Researcher: What is the target, and where does the binder sit?

Modeller: It is small ribosomal subunit protein bS6 from the PVC group of bacteria, possibly just one domain of it. The site is a face of its beta sheet and an adjoining loop.

Researcher: Here is the target: MTSYDAMIILTLPVTEQTLEEKLDKIRAEIEKLGGTVGQITRLGRQSFARPLQKQDAGFYVLITFDMAPAKIVTLRERLKLNQDVFRAQVTLAAATPNEVAQKTVQPAPAKATNPA

And the starting minibinder: GRTFRFRVTFDGRTYRVRVVVDDDGRVTLTIRDPDAGLTRVQRFDDDDLDIYPMAIRLPDGRLLLVEVVYDPDEDEVDVAGSLDGRPVSVRRLN

Backbone model:
Amino acid sequence: MTSYDAMIILTLPVTEQTLEEKLDKIRAEIEKLGGTVGQITRLGRQSFARPLQKQDAGFYVLITFDMAPAKIVTLRERLKLNQDVFRAQVTLAAATPNEVAQKTVQPAPAKATNPA
Amino acid sequence: GRTFRFRVTFDGRTYRVRVVVDDDGRVTLTIRDPDAGLTRVQRFDDDDLDIYPMAIRLPDGRLLLVEVVYDPDEDEVDVAGSLDGRPVSVRRLN
């Protein structure tokens, strides 16, 4: 199990009630693949930097979830088939930023000392 | 690979945005707050997408959304930003 972020862009229109229905479907797709949904953050409506496929804007949602890495390709494919989802970007969730780099202290990278 | 640079400004704060598109069409987005020394880097493994959003939690708890749209046919990048859903100023530097 690895932690991921999904930035979901929903097609407009989105109302308060239809938003919940659409998010329930996405949550169910994650759970069907053995994933566990963490936090869901509504980022709201935003215009695209330029029109895409004749769309000017979408409703952005950030979903944090855990899932087996082997299932991520399938999740991306399922999200592409969801008619409510305009775009979905799935990325690895950041570990504890900065602290992870300090915690794994490698004072001299091994790159130049004794290569194989 | 090509590099595009932008400045995002709101509430007197400035964030630098660097977009690198490599020869395979993969996007790396770097967002930096020069005053706080904060740097966030996101490489996107997908090479078939046209929009690349990244959210950054600010120290005051608000979310800054920066989105990159890449058009490979015109070899152009556009950037938009919002703060808690309200558009913020974006200016291209190069």
């Amino acid at each position: 199990m690895t932690s991921y972020d999904a930035m979901i862009i929903l097609t407009l229109p989105v109302t308060e009630q239809t938003l919940e229905e659409k998010l329930d479907k996405i949550r169910a797709e994650i759970e069907k693949l053995g994933g566990t949904v963490g936090q869901i953050t509504r980022l709201g409506r935003q215009s695209f930097a330029r029109p895409l496929q004749k769309q000017d804007a979408g409703f952005y949602v950030l979903i944090t979830f855990d899932m087996a890495p082997a299932k991520i390709v399938t999740l991306r494919e399922r999200l592409k088939l969801n008619q409510d989802v305009f775009r979905a970007q799935v990325t690895l969730a950041a570990a504890t930023p900065n602290e992870v780099a300090q915690k794994t202290v490698q004072p001299a990278p091994a790159k130049a000392t004794n290569p194989a | 690979g090509r590099t595009f640079r932008f400045r995002v400004t709101f509430d007197g704060r400035t964030y630098r945005v660097r977009v690198v598109v490599d020869d395979d069409g993969r996007v790396t987005l770097t967002i930096r707050d020069p005053d706080a020394g904060l740097t966030r880097v996101q490489r996107f493994d997908d090479d078939d997408l046209d929009i690349y959003p990244m959210a950054i939690r600010l120290p005051d708890g608000r979310l800054l959304l920066v989105e990159v749209v890449y058009d490979p046919d015109e070899d152009e990048v556009d950037v938009a930003g919002s703060l808690d859903g309200r558009p913020v100023s974006v200016r291209r530097l190069n």

What kind of evidence do we have?

Modeller: Every structure, and every gain, loss or tie, is a computational estimate rather than a measurement.

Researcher: Would Q42H with V69E help or hurt the interaction?

Modeller: Hurt, in the prediction. The binder's V69 lies against target loop residues A49, R50 and L52. Glutamate hydrogen-bonds to the A49 backbone and reaches F48, but leaves R50 and L52. On the binder's fourth strand, H42 only grazes the target's T91, where glutamine rested. Either loss could matter.

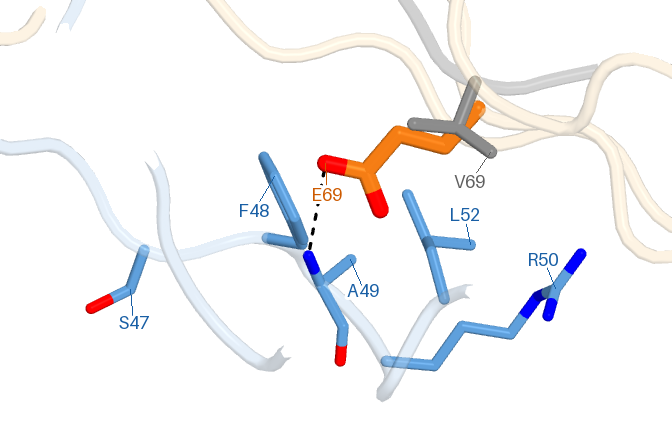
V69E beside target residues S47 to R50 and L52, with the old side chain gray, the new one orange and the target blue. Throughout, dashed lines are the polar contacts of just the one model drawn; the text follows the consensus of the predictions, so the two can differ.

Researcher: Does Y52G with D71A improve binding?

Modeller: No, predicted binding is neither better nor worse. The binder's Y52 hardly meets the target. A71 stays against the target's R50 without aspartate's salt bridge, but the binder shifts and its E74 pairs with that arginine, which may compensate. We keep the starting design.

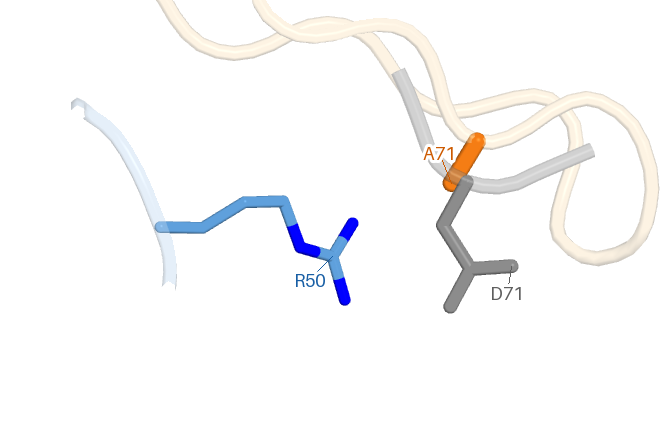
D71A near the target's R50.

Researcher: Is the V69P, S82A candidate worse than the working design?

Modeller: Yes, it is predicted to be worse. Proline keeps the target's A49 and R50 but, like glutamate, loses L52, and it generally suits strands poorly. Alanine at binder position 82 lacks the hydroxyl that bonded to the target's Q46. The two effects can't be separated.

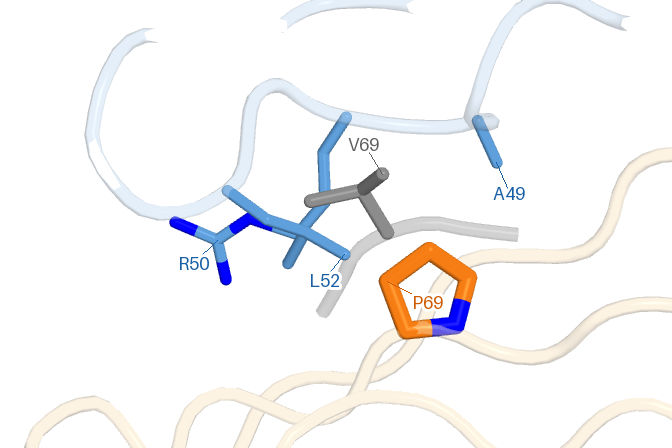
V69P with target residues A49, R50 and L52.

Researcher: Is the candidate with D46W, V79Y and D84W a stronger binder?

Modeller: No, it is predicted to be far weaker, with no reliable placement on the target. The original side chains make little or no contact, so lost contacts don't explain it. Three large aromatics might crowd the interface or disturb the binder's fold.

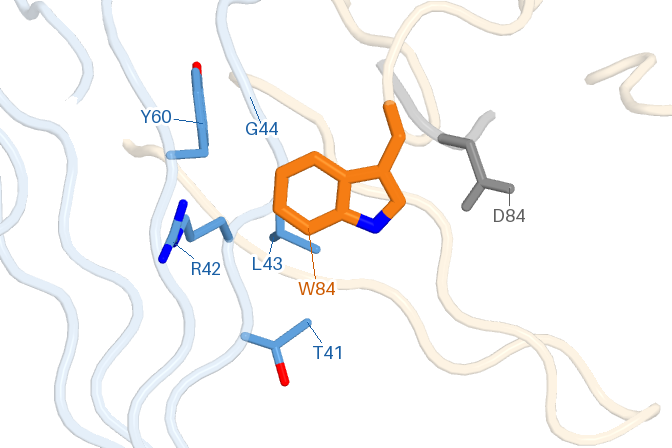
D84W laid onto the earlier design's pose, near target residues T41 to G44 and Y60.

Researcher: If we swap in Q42D and D50E, does the binder hold on differently?

Modeller: Yes, it loses hold in the model. The binder's loop residue D50 touches the target's L52 and forms a salt bridge with R87. Glutamate keeps the charge yet scarcely reaches R87, suggesting that geometry matters too. The shorter D42 also largely lets go of the target's T91.

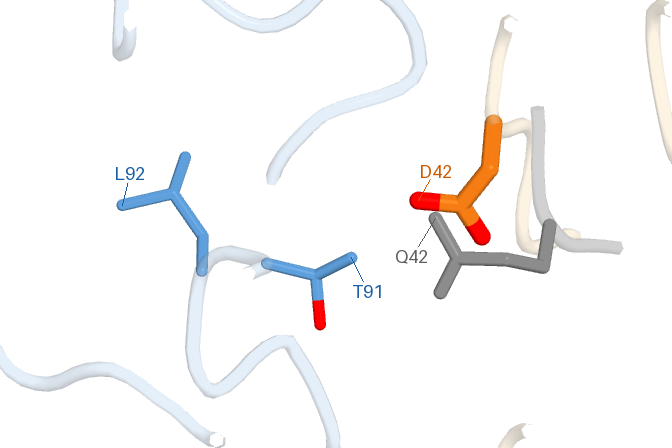
Q42D beside the target's T91 and L92.

Researcher: Would P53A with E67N help or hurt?

Modeller: Help, by the prediction, and this becomes the working design. On the binder's fifth strand, alanine keeps proline's contacts with the target's M7 and Y60 and adds a backbone hydrogen bond to Q89, plausibly because it has the amide hydrogen proline lacks. The binder's E67 touched target F48 and bonded to Y60 and the A49 backbone; asparagine instead bonds to the S47 backbone and rests against Y60.

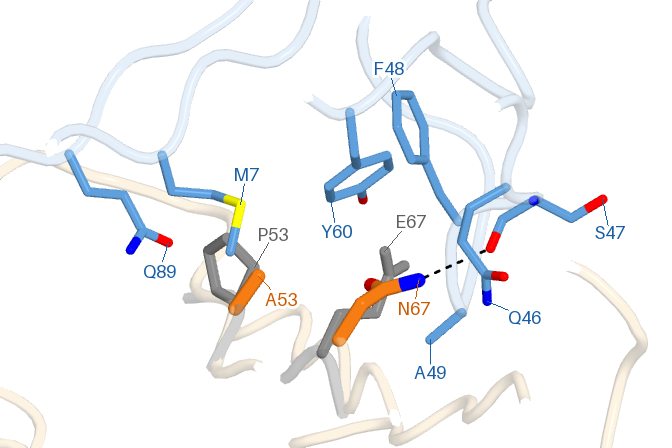
E67N and P53A with target residues M7, Q46 to A49, Y60 and Q89.

Researcher: Is R40H with I51L an improvement?

Modeller: No, the predictions are about level. Leucine fills the same largely greasy patch as the binder's I51, formed by the target's I9, F48, L52 and R87. Histidine loses the salt bridge from binder R40 to target E99, apparently at little cost.

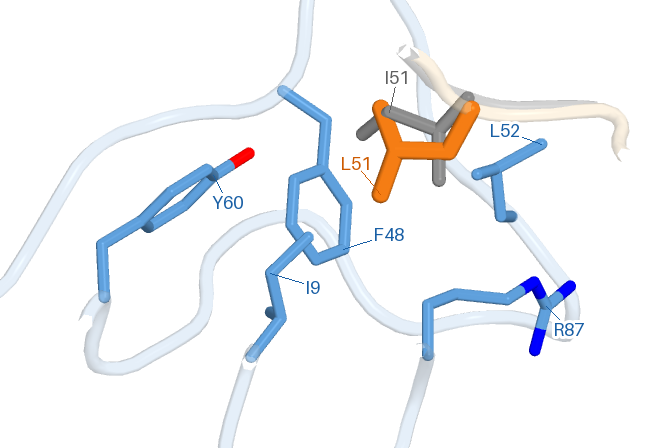
I51L among target residues I9, F48, L52, Y60 and R87.

Researcher: Is the F44T, I51D candidate worse than the working design?

Modeller: Yes, far worse in the prediction. Aspartate gains a salt bridge with the target's R87 but abandons I9 and F48, so charge seems a poor substitute for a hydrophobic side chain here. Threonine also loses the hold that the binder's F44 ring had on target Q89 and T91.

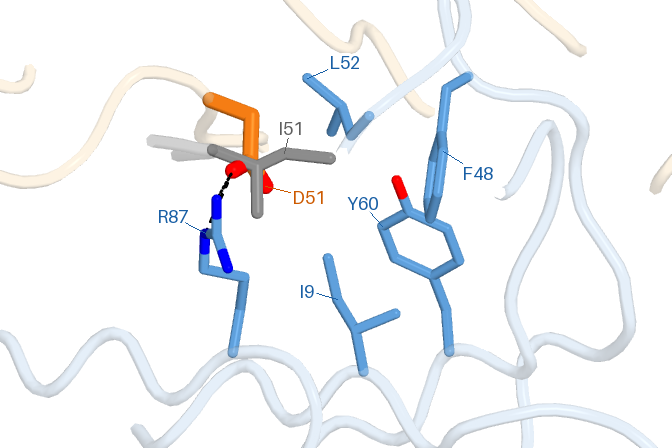
I51D among target residues I9, F48, L52, Y60 and R87.

Researcher: Does N67E with D78R make a stronger binder?

Modeller: No, it is expected to bind about as well. Glutamate recovers its earlier contacts with the target's F48, A49 and Y60. On the binder's seventh strand, R78 lies against target A49 and R50 without aspartate's salt bridge. The tie hints that P53A drove the earlier gain, though D78R clouds the comparison.

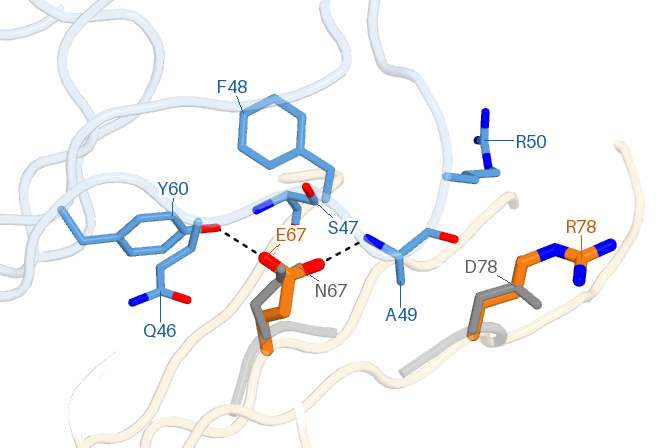
N67E and D78R beside target residues Q46 to R50 and Y60.

Researcher: With Q42S, D46Q and G81Q, does the hold change?

Modeller: Yes, the predicted hold is much weaker. The binder's D46 now pairs with R76 on a target helix; neutral glutamine stays close and bonds to the A88 backbone, but gives up that salt bridge. Serine loses the target's T91, and binder Q81 finds no lasting partner. The blame may be shared.

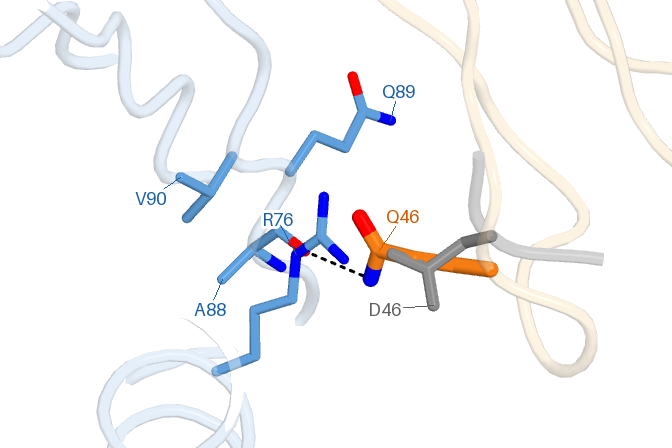
D46Q near target residues R76, A88, Q89 and V90.

Researcher: Would L63M, L65Y and E74M help or hurt?

Modeller: Hurt, the model says. On the binder's sixth strand, methionine loses L63's contact with the target's L43. Y65 keeps target L43 and Q46 but loses Y60, as does the binder's A53. Binder position 74 makes no steady contact either way, so thinner coverage of the sheet is the likelier cause.

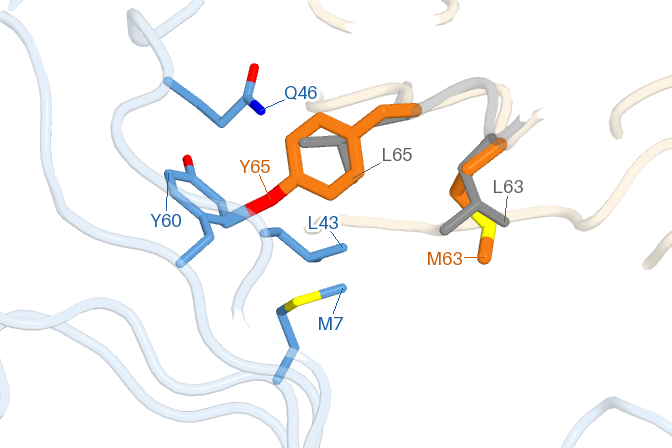
L65Y and L63M, with the old binder laid onto the new pose, near target residues M7, L43, Q46 and Y60.

Researcher: Does L63W with D78Y improve binding?

Modeller: Yes, a predicted improvement, and both are carried forward. Where leucine touched only the target's L43, tryptophan's broad ring also covers T41 and L62. Tyrosine lies along target A49 and R50, replacing the salt bridge to R50 with a hydrogen bond, while the binder's E74 picks up the charge pairing. Either aromatic could be responsible.

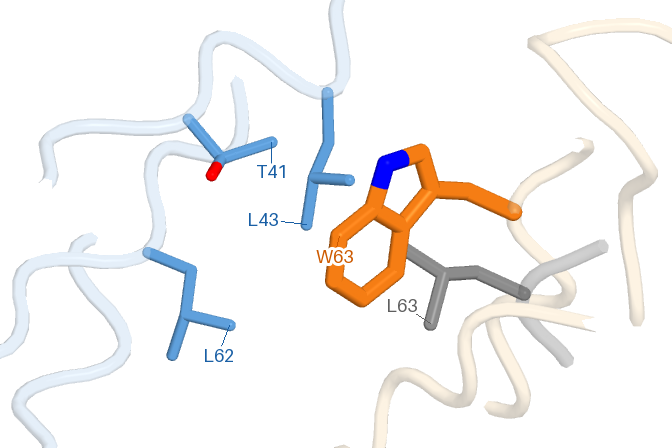
L63W with target residues T41, L43 and L62.

Researcher: Is the R40E, L65I, E74H candidate worse than the working design?

Modeller: No, it is predicted to be equivalent, so we keep what we have. Isoleucine trades the target's Y60 for L43 and retains Q46. Binder position 40 loses target P97 and N98, and position 74 loses its salt bridge with R50, which suggests these peripheral contacts are dispensable.

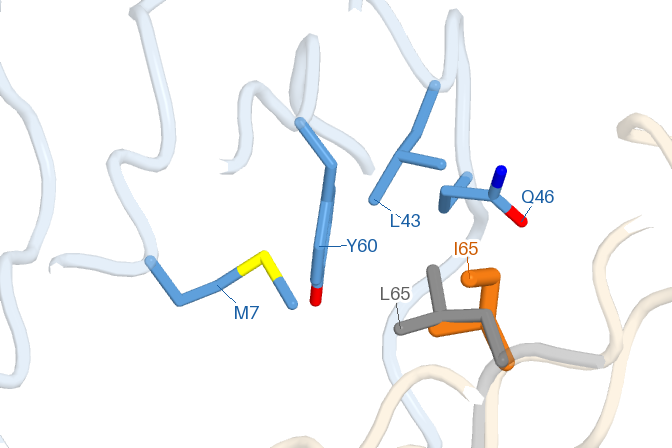
L65I beside target residues M7, L43, Q46 and Y60.

Researcher: Do F44L, D50P and V79R give a stronger binder?

Modeller: No, a far weaker one in the model. Leucine keeps the target's Q89 but misses T91, and proline gives up both L52 and the R87 salt bridge. Binder position 79 only brushes target A49, before and after. The binder shifts and its I51 leaves target I9, so several anchors seem to weaken together.

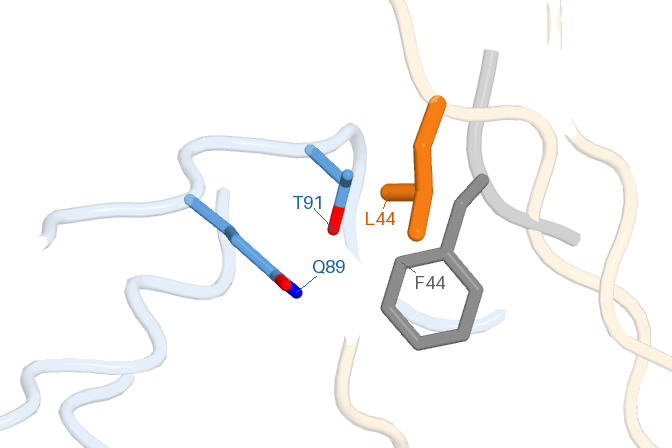
F44L with the target's Q89 and T91.

Researcher: If we swap in Q42K, R43V and L83V, is the hold any different?

Modeller: Yes, it is predicted to hold on better, and this becomes the working design. Lysine keeps glutamine's contact with the target's T91, adds hydrogen bonds to T91 and the L92 backbone, and forms a salt bridge with D5. Binder V43 only skims T91 and V83 has no steady contact, so the long, positive lysine is the likeliest contributor, though it isn't isolated. The binder also shifts, extending its L65 contacts to target M7 and L43.

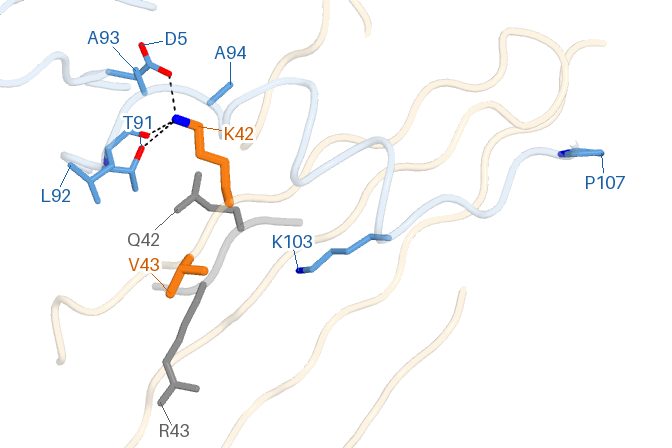
Q42K and R43V near target residues D5, T91 to A94, K103 and P107.

Researcher: Would D50V with L65I help or hurt?

Modeller: Hurt, as predicted binding drops. Valine still touches the target's L52 but cannot pair with R87. Isoleucine loses target M7, Y60 and the backbone hydrogen bond to Q46. L65I was tolerated earlier, which points toward D50V, although leucine now has more contacts to lose.

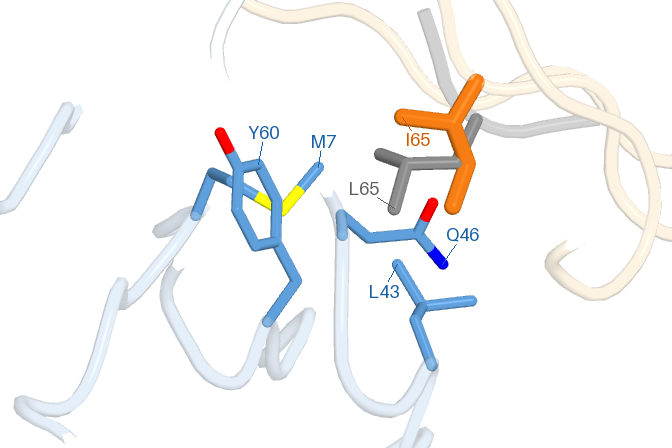
L65I with target residues M7, L43, Q46 and Y60.

Researcher: Which design comes out best overall?

Modeller: The one carrying Q42K, R43V, P53A, L63W, E67N, D78Y and L83V. It is predicted to bind far better than the start, with a confidently modelled interface: GRTFRFRVTFDGRTYRVRVVVDDDGRVTLTIRDPDAGLTRVKVFDDDDLDIYAMAIRLPDGRWLLVNVVYDPDEDEVYVAGSVDGRPVSVRRLN

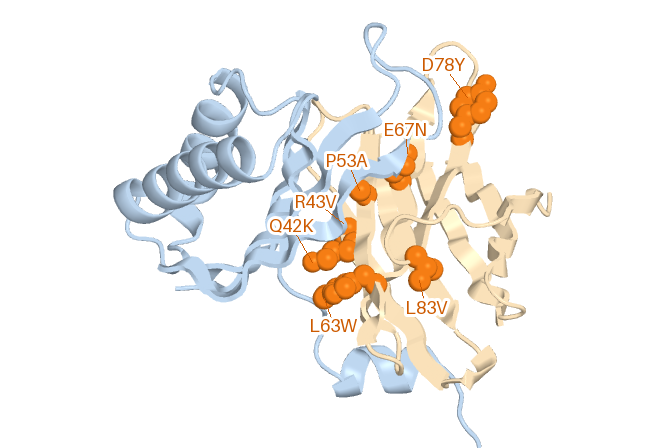
The final complex, with the target pale blue, the binder pale orange and side chains that differ from the start as orange spheres.

Researcher: So what does this target want from a binder?

Modeller: The predictions favor hydrophobic coverage bordered by matched charges, with the caution that mutations always came in groups. In the middle, they favor isoleucine or leucine at binder position 51 against target I9 and F48, alanine at 53 with its backbone bonded to Q89, and leucine at 65 over M7 and Y60. Aromatics suit the flanks: the binder's F44 on target Q89 and T91, W63 on T41, L43 and L62, and Y78 on A49 and R50. Binder V69 covers that same loop, including L52.

For charges, they favor lysine at binder position 42 toward target D5, and aspartates at 46 and 50 toward R76 and R87. Binder position 67 accepts asparagine or glutamate, and 40, 71 and 74 look forgiving.

They disfavor acids at binder positions 51 and 69, proline at 69, shrinking F44, replacing D50 even with glutamate, and adding several bulky residues at once where there was little contact.